Designing a minibinder for an ImmA/IrrE family metallo-endopeptidase

The target is an ImmA/IrrE family metallo-endopeptidase from Levilactobacillus brevis.

Target sequence: MKIPNRIDILGVMYTIKFENNPKVIGEPDGSVWGYTNYESASIILRKGLKKQQREKTLVHEVMHALLHEMGQFEYCADEELICTLETGIYQILKDNEL

Starting binder: SEERERLKKVVEKVAARVERILSGEEVYSGYKPRSLADQILTVIDVSARLLGRPSASELERALAEAEEKGGSRQEKLEAIRRFLQQIIDRLQ

Predicted structure:
Amino acid sequence: MKIPNRIDILGVMYTIKFENNPKVIGEPDGSVWGYTNYESASIILRKGLKKQQREKTLVHEVMHALLHEMGQFEYCADEELICTLETGIYQILKDNEL
Amino acid sequence: SEERERLKKVVEKVAARVERILSGEEVYSGYKPRSLADQILTVIDVSARLLGRPSASELERALAEAEEKGGSRQEKLEAIRRFLQQIIDRLQ
């Protein structure tokens, strides 16, 4: 899967950026594999992730952005739901060559 | 309002998770899946919508204070807990 520089999520254009050690407010362990910044409409991915991990992380962050743009904040903050969506959606994308 | 109650529940859910991590009931890692980062960012956005002011700077100051004390995982989690409780208190 080729990762675009920008993605349109319900009319909001999110910029996809790559950082060496993404540090985000609220993460006590230092850096993360990725996060979604709603205020700036950006998705940050960690450089150096293996292809599968990078693609799964993108799906994960897009799900946060999508639910946020839908106004579904309870679901957006439900990390277990997001992980489940990531797993299912990524399988569909990979096994159907999307 | 109903929306206010729903959004308060979002903050309470994240606060409850932080309590489980602090108590040792949940073993936490910043690795995917289940990072706190996206949940905290959602709470910041929700609190801005409900309270009419951004709350990110409040958490930034609290985390900077934790860093000055040594920046341990425990100290950062306690700063996050206080931040979440302040939001909950404002939503009562």

Every structure here is computed, and every verdict on binding is a prediction from the modeled interface, not a measurement.

Round 1. The binder gets R6→A + L7→Y in helix 1, where L7 rests against target F73 and R6 has no lasting contact. The pair ties with the starting design in silico, so that design remains the incumbent. Y7 still meets F73 and A6 reaches nothing, which suggests there is room for a ring at position 7.

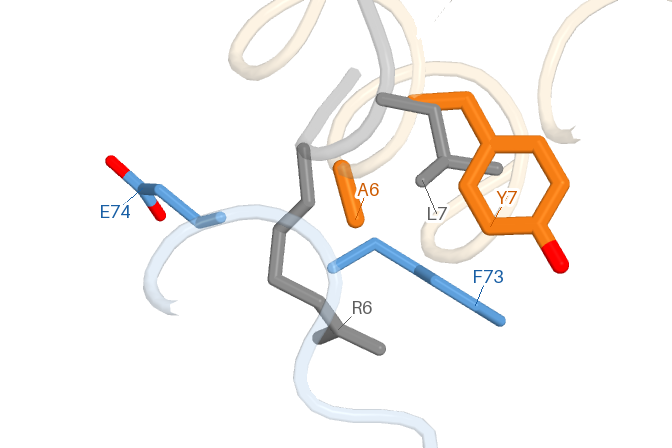
R6→A + L7→Y near target F73 and E74, with old side chains in gray, new ones in orange and target residues in blue. The close-ups each come from a single predicted structure, whose polar contacts are dashed; the discussion ignores those that don't recur across predictions.

Round 2. L36→E + D45→Q changes helix 2, where L36 leans on target P28 and D45 hydrogen-bonds to target H68. This underperforms badly in silico and is dropped. The model cannot place the binder reliably. A charge against proline and a weakened histidine pairing are both plausible causes, but the round cannot separate them.

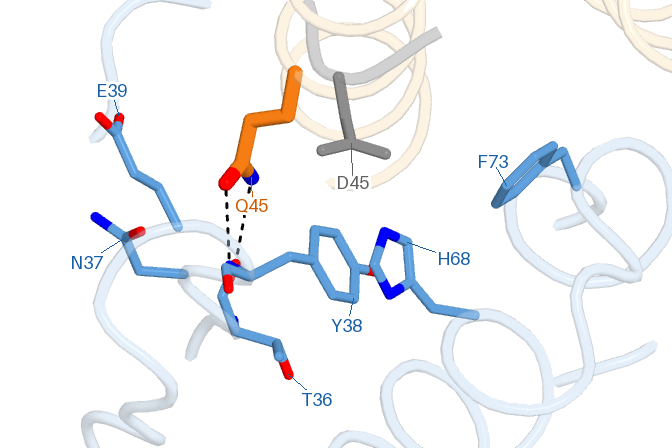
D45→Q with target Y38, E39, H68 and F73.

Round 3. I44→A shortens a helix 2 side chain that touches target I25. Predicted performance is essentially unchanged, and the incumbent stays. A44 no longer reaches the target, while binder R6 picks up target G71, F73 and E74. The I44 contact looks dispensable, perhaps because other binder residues also cover I25.

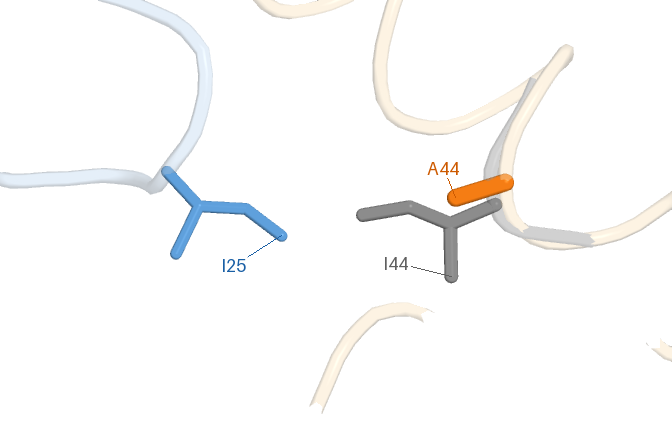
I44→A beside target I25.

Round 4. L77→N + I80→K alters helix 4, where L77 contacts target P28 and I80 contacts target G26. In silico the variant underperforms by a wide margin, and neither swap is kept. No dependable binding geometry emerges. Polar groups probably make a poor cradle for this target loop, and they may also disturb the binder's own core.

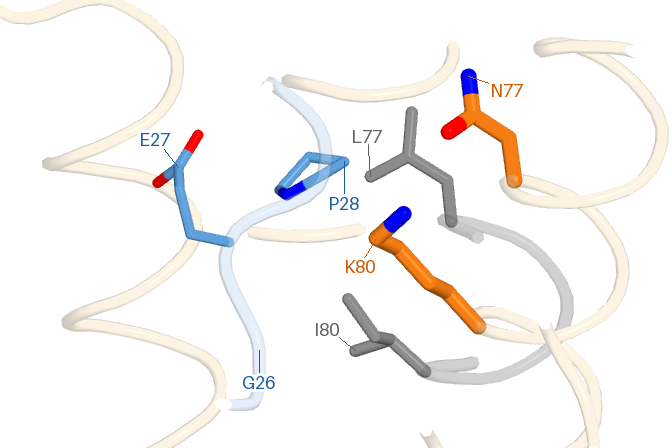
L77→N + I80→K overlaid on the incumbent's pose, with target G26, E27 and P28.

Round 5. Next is Y28→F + Q39→Y. The binder's loop residue Y28 lies along target E27, P28 and D29 and hydrogen-bonds to E27. Its helix 2 residue Q39 bonds to the backbone of target A77 and touches E79. The pair is discarded after underperforming severely in silico. With the docking uncertain, the cause could be the missing hydroxyl, the bulky replacement for glutamine, or both.

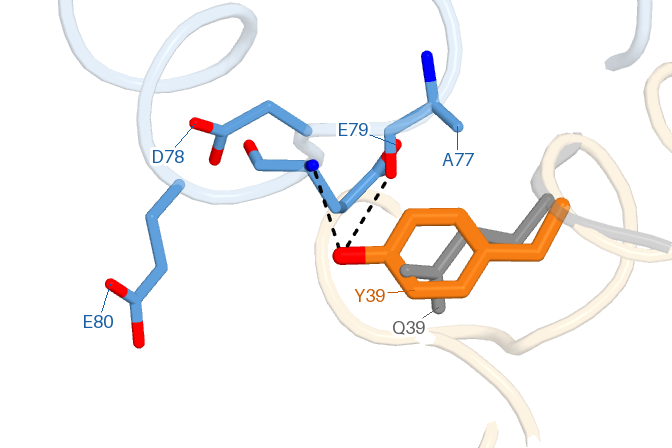
Q39→Y with target A77, D78, E79 and E80.

Round 6. D38→P + L41→V returns to helix 2. Binder D38 hydrogen-bonds to target H64 and the T36 backbone but sits near the acidic E61 and E79, while L41 touches target V24, Y35 and Y38. The computed result is a draw, leaving the incumbent in place. The new proline meets H64 and E79, and the valine retains only Y38. Relief from charge repulsion may be offset by thinner packing or by proline's backbone constraints.

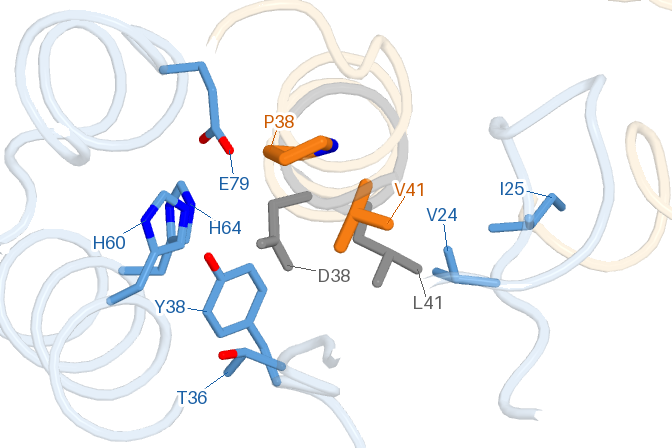
D38→P + L41→V with target V24, T36, Y38, H64 and E79.

Round 7. D38→A replaces the same aspartate, with its hydrogen bonds and acidic neighbors, this time alone. It outperforms the incumbent in silico and takes its place. A38 nestles against target H64 and E79. Removing a negative charge near E61 and E79 seems to be worth more than the lost hydrogen bonds, and alanine suits a helix. Binder R6 also forms a salt bridge to target E74, but it did so in rounds 3 and 6 without a net gain.

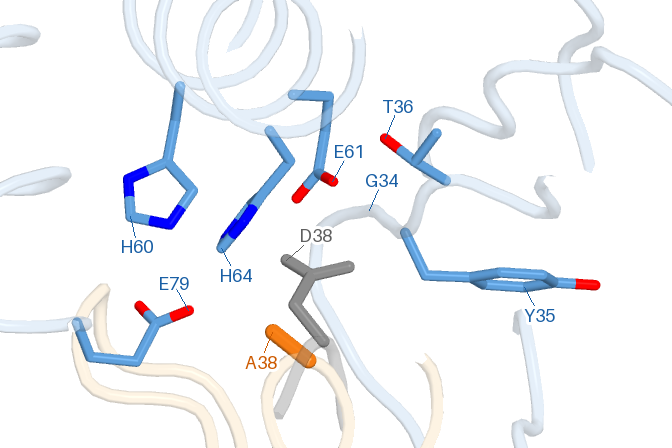
D38→A with target T36, H60, E61, H64 and E79.

Round 8. In L7→F + T42→V, the outgoing leucine touches target F73, and the threonine on helix 2 touches target F73, C76 and A77. Together the swaps outperform in silico, and both are carried forward. F7 stays on F73, joined by binder E3, while V42 sits against target Y38, C76 and A77. Ring-to-ring contact and a methyl in place of a hydroxyl both make sense on this nonpolar patch, though neither can claim the gain alone.

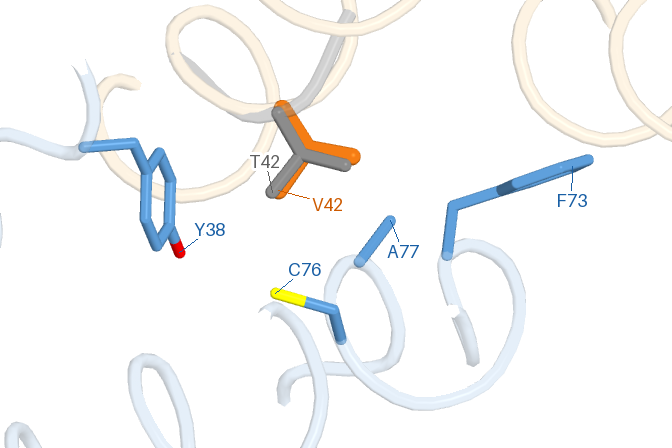
T42→V with target Y38, F73, C76 and A77.

Round 9. L59→I + R73→K edits a helix 3 leucine touching target I25 and a helix 4 arginine salt-bridged to target D29. This variant becomes the incumbent by outperforming in silico. I59 loses its contact, and K73 lies against P28 and D29 without the salt bridge. Elsewhere, binder G30 hydrogen-bonds to D29, binder E67 bonds to the target's G26 backbone, and binder I80 reaches P28. The target loop may be seating better overall, but it is unclear which swap is responsible.

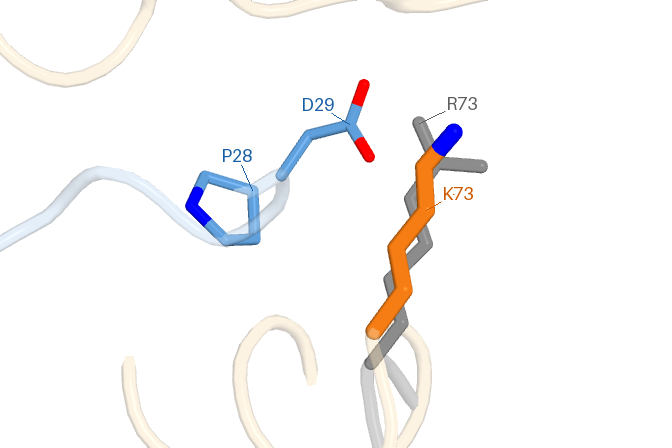
R73→K with target P28 and D29.

Round 10. Y28→P replaces the binder tyrosine that spans target E27 through D29. The swap underperforms heavily in silico and is set aside. The model no longer settles on a trustworthy complex. Proline gives up both ring and hydroxyl and restricts the backbone, so the tyrosine probably helps anchor or shape this binder loop. That fits round 5 too.

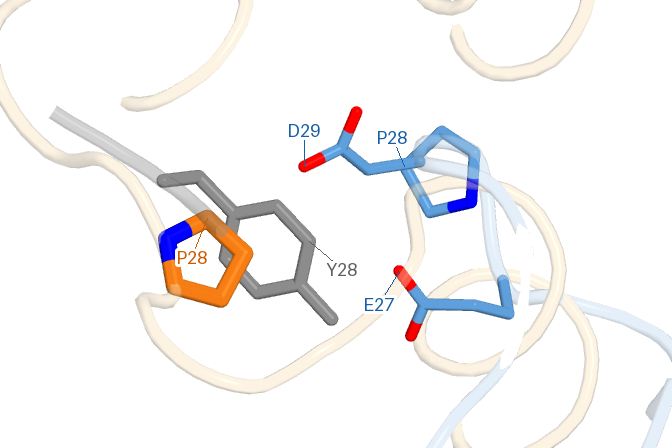
Y28→P overlaid on the incumbent's pose, with target E27, P28 and D29.

Round 11. E67→P + K76→E involves helices 3 and 4. Binder E67 touches target I25 and bonds to the G26 backbone, and K76 rests on target P28. The incumbent holds, as the pair greatly underperforms in silico. P67 is out of contact, E76 bonds to G26 instead, and binder Y28 loses its hold on target E27 and D29. Proline may distort helix 3, and an added acid may sit poorly by an acidic loop.

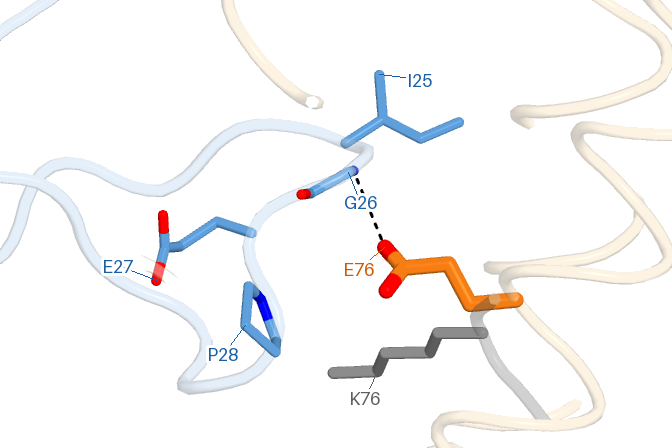
K76→E with target I25, G26, E27 and P28.

Round 12. R6→E reverses the charge of a binder residue that now contacts target F73 and forms a salt bridge with E74. It underperforms in silico, so the arginine stays. E6 falls out of contact, and binder E3 and V10 lose F73. Repulsion from E74 probably loosens helix 1, which would explain why neutral alanine was tolerated in round 1, when R6 was not yet engaged.

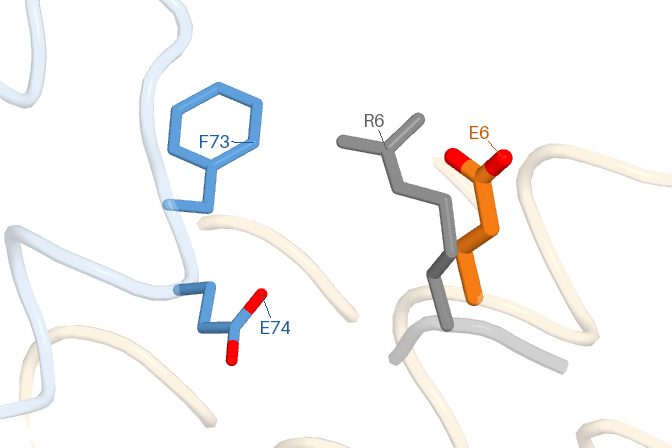
R6→E with target F73 and E74.

Round 13. R34→G + S35→A changes the binder loop before helix 2. R34 only grazes target E79 and C83, and S35 is similarly marginal at target E27, V32 and E79. The pair underperforms in silico and is not adopted. The replacements touch just as lightly, and binder K73 slips off target D29. These contacts explain little, though added flexibility or lost positive charge could contribute.

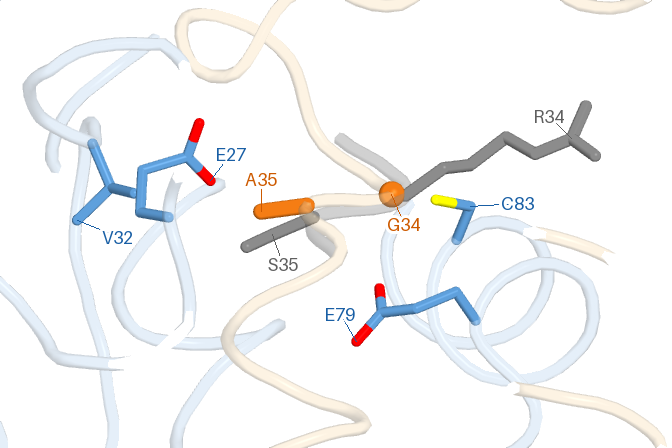
R34→G + S35→A with target E27, V32, E79 and C83.

Round 14. V46→Q puts an amide where a helix 2 valine meets target F73. In silico it comes out level with the incumbent, which is retained. Q46 keeps the F73 contact, perhaps through its methylenes, so this position appears to tolerate some polarity.

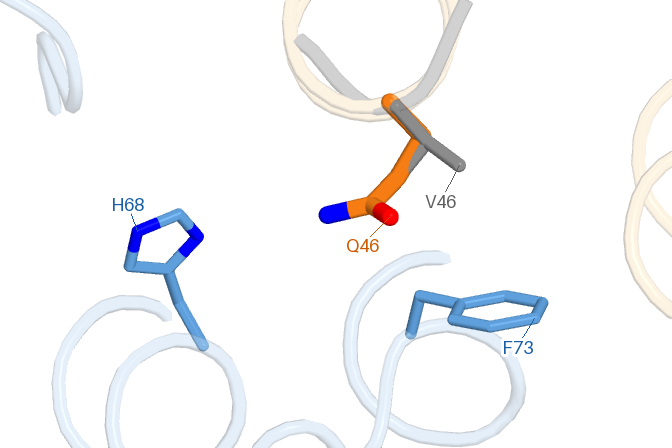
V46→Q with target H68 and F73.

Round 15. F7→E + P33→E replaces the binder's ring on target F73 and a loop proline that brushes target H60, E79, C83 and E86. The result underperforms in silico, and both swaps are dropped. E7 hardly reaches F73, binder E3 and R6 lose it, and E33 touches C83. Weaker cover of F73 is a likely cost, although another acid near target E79 and E86 may also hurt.

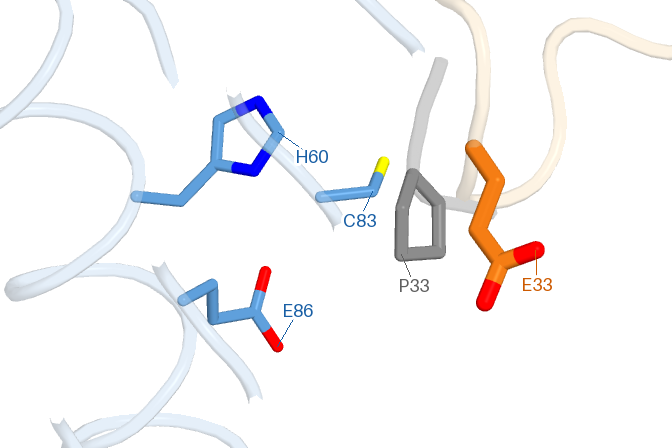
P33→E with target H60, C83 and E86.

Round 16. With G30→N + D45→H, the binder exchanges a loop glycine whose backbone bonds to target D29, and an aspartate that touches target Y38 and bonds to H68. The variant underperforms sharply in silico and is not kept. N30 adds hydrogen bonds to the target backbone at D29 and S31, but H45 trades H68 for target E39. Losing the H68 bond is a reasonable suspect, since round 2 also replaced D45, but neither round isolates it. The loop may also need glycine's flexibility.

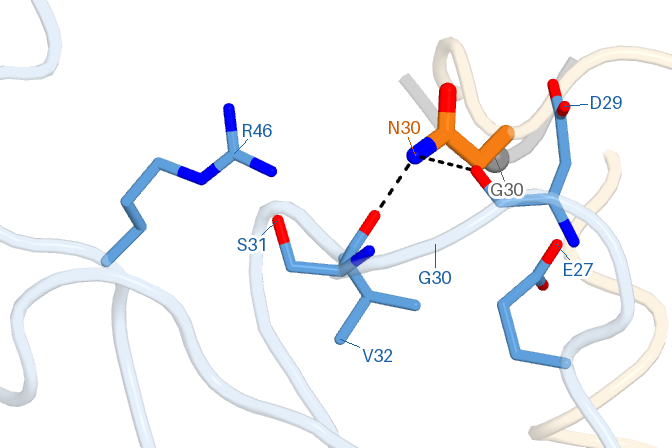
G30→N with target E27, D29, S31 and V32.

The best design is the round 9 incumbent, carrying L7→F + D38→A + T42→V + L59→I + R73→K. It far outperforms the start in silico, with a confidently modeled interface.

Final binder: SEERERFKKVVEKVAARVERILSGEEVYSGYKPRSLAAQILVVIDVSARLLGRPSASEIERALAEAEEKGGSKQEKLEAIRRFLQQIIDRLQ

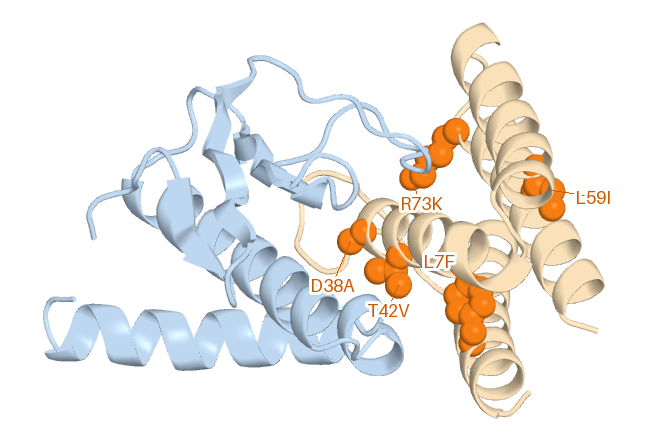
The final complex, with the target in pale blue, the binder in pale orange and side chains changed from the start as orange spheres.

On the binder's helix 2, the predictions favor a small, neutral residue at 38, facing target H64 and E79. They also favor nonpolar cover of target F73, C76 and A77, supplied by binder F7 and V42 as a pair, with R6 beside target E74. Binder Q39 and D45 are best retained for their bonds to target A77 and H68, though each was changed only alongside another swap.

For the target loop from V24 to D29, the predictions favor tyrosine at binder 28 and a hydrophobic cradle from L36, L77 and I80, supported by G30, E67, K73 and K76. Only the tyrosine was tested alone. Binder positions 44 and 46 look more forgiving. The models argue against acids facing the target's acidic residues, polar replacements in the cradle, and proline at binder 28 or, less certainly, 67.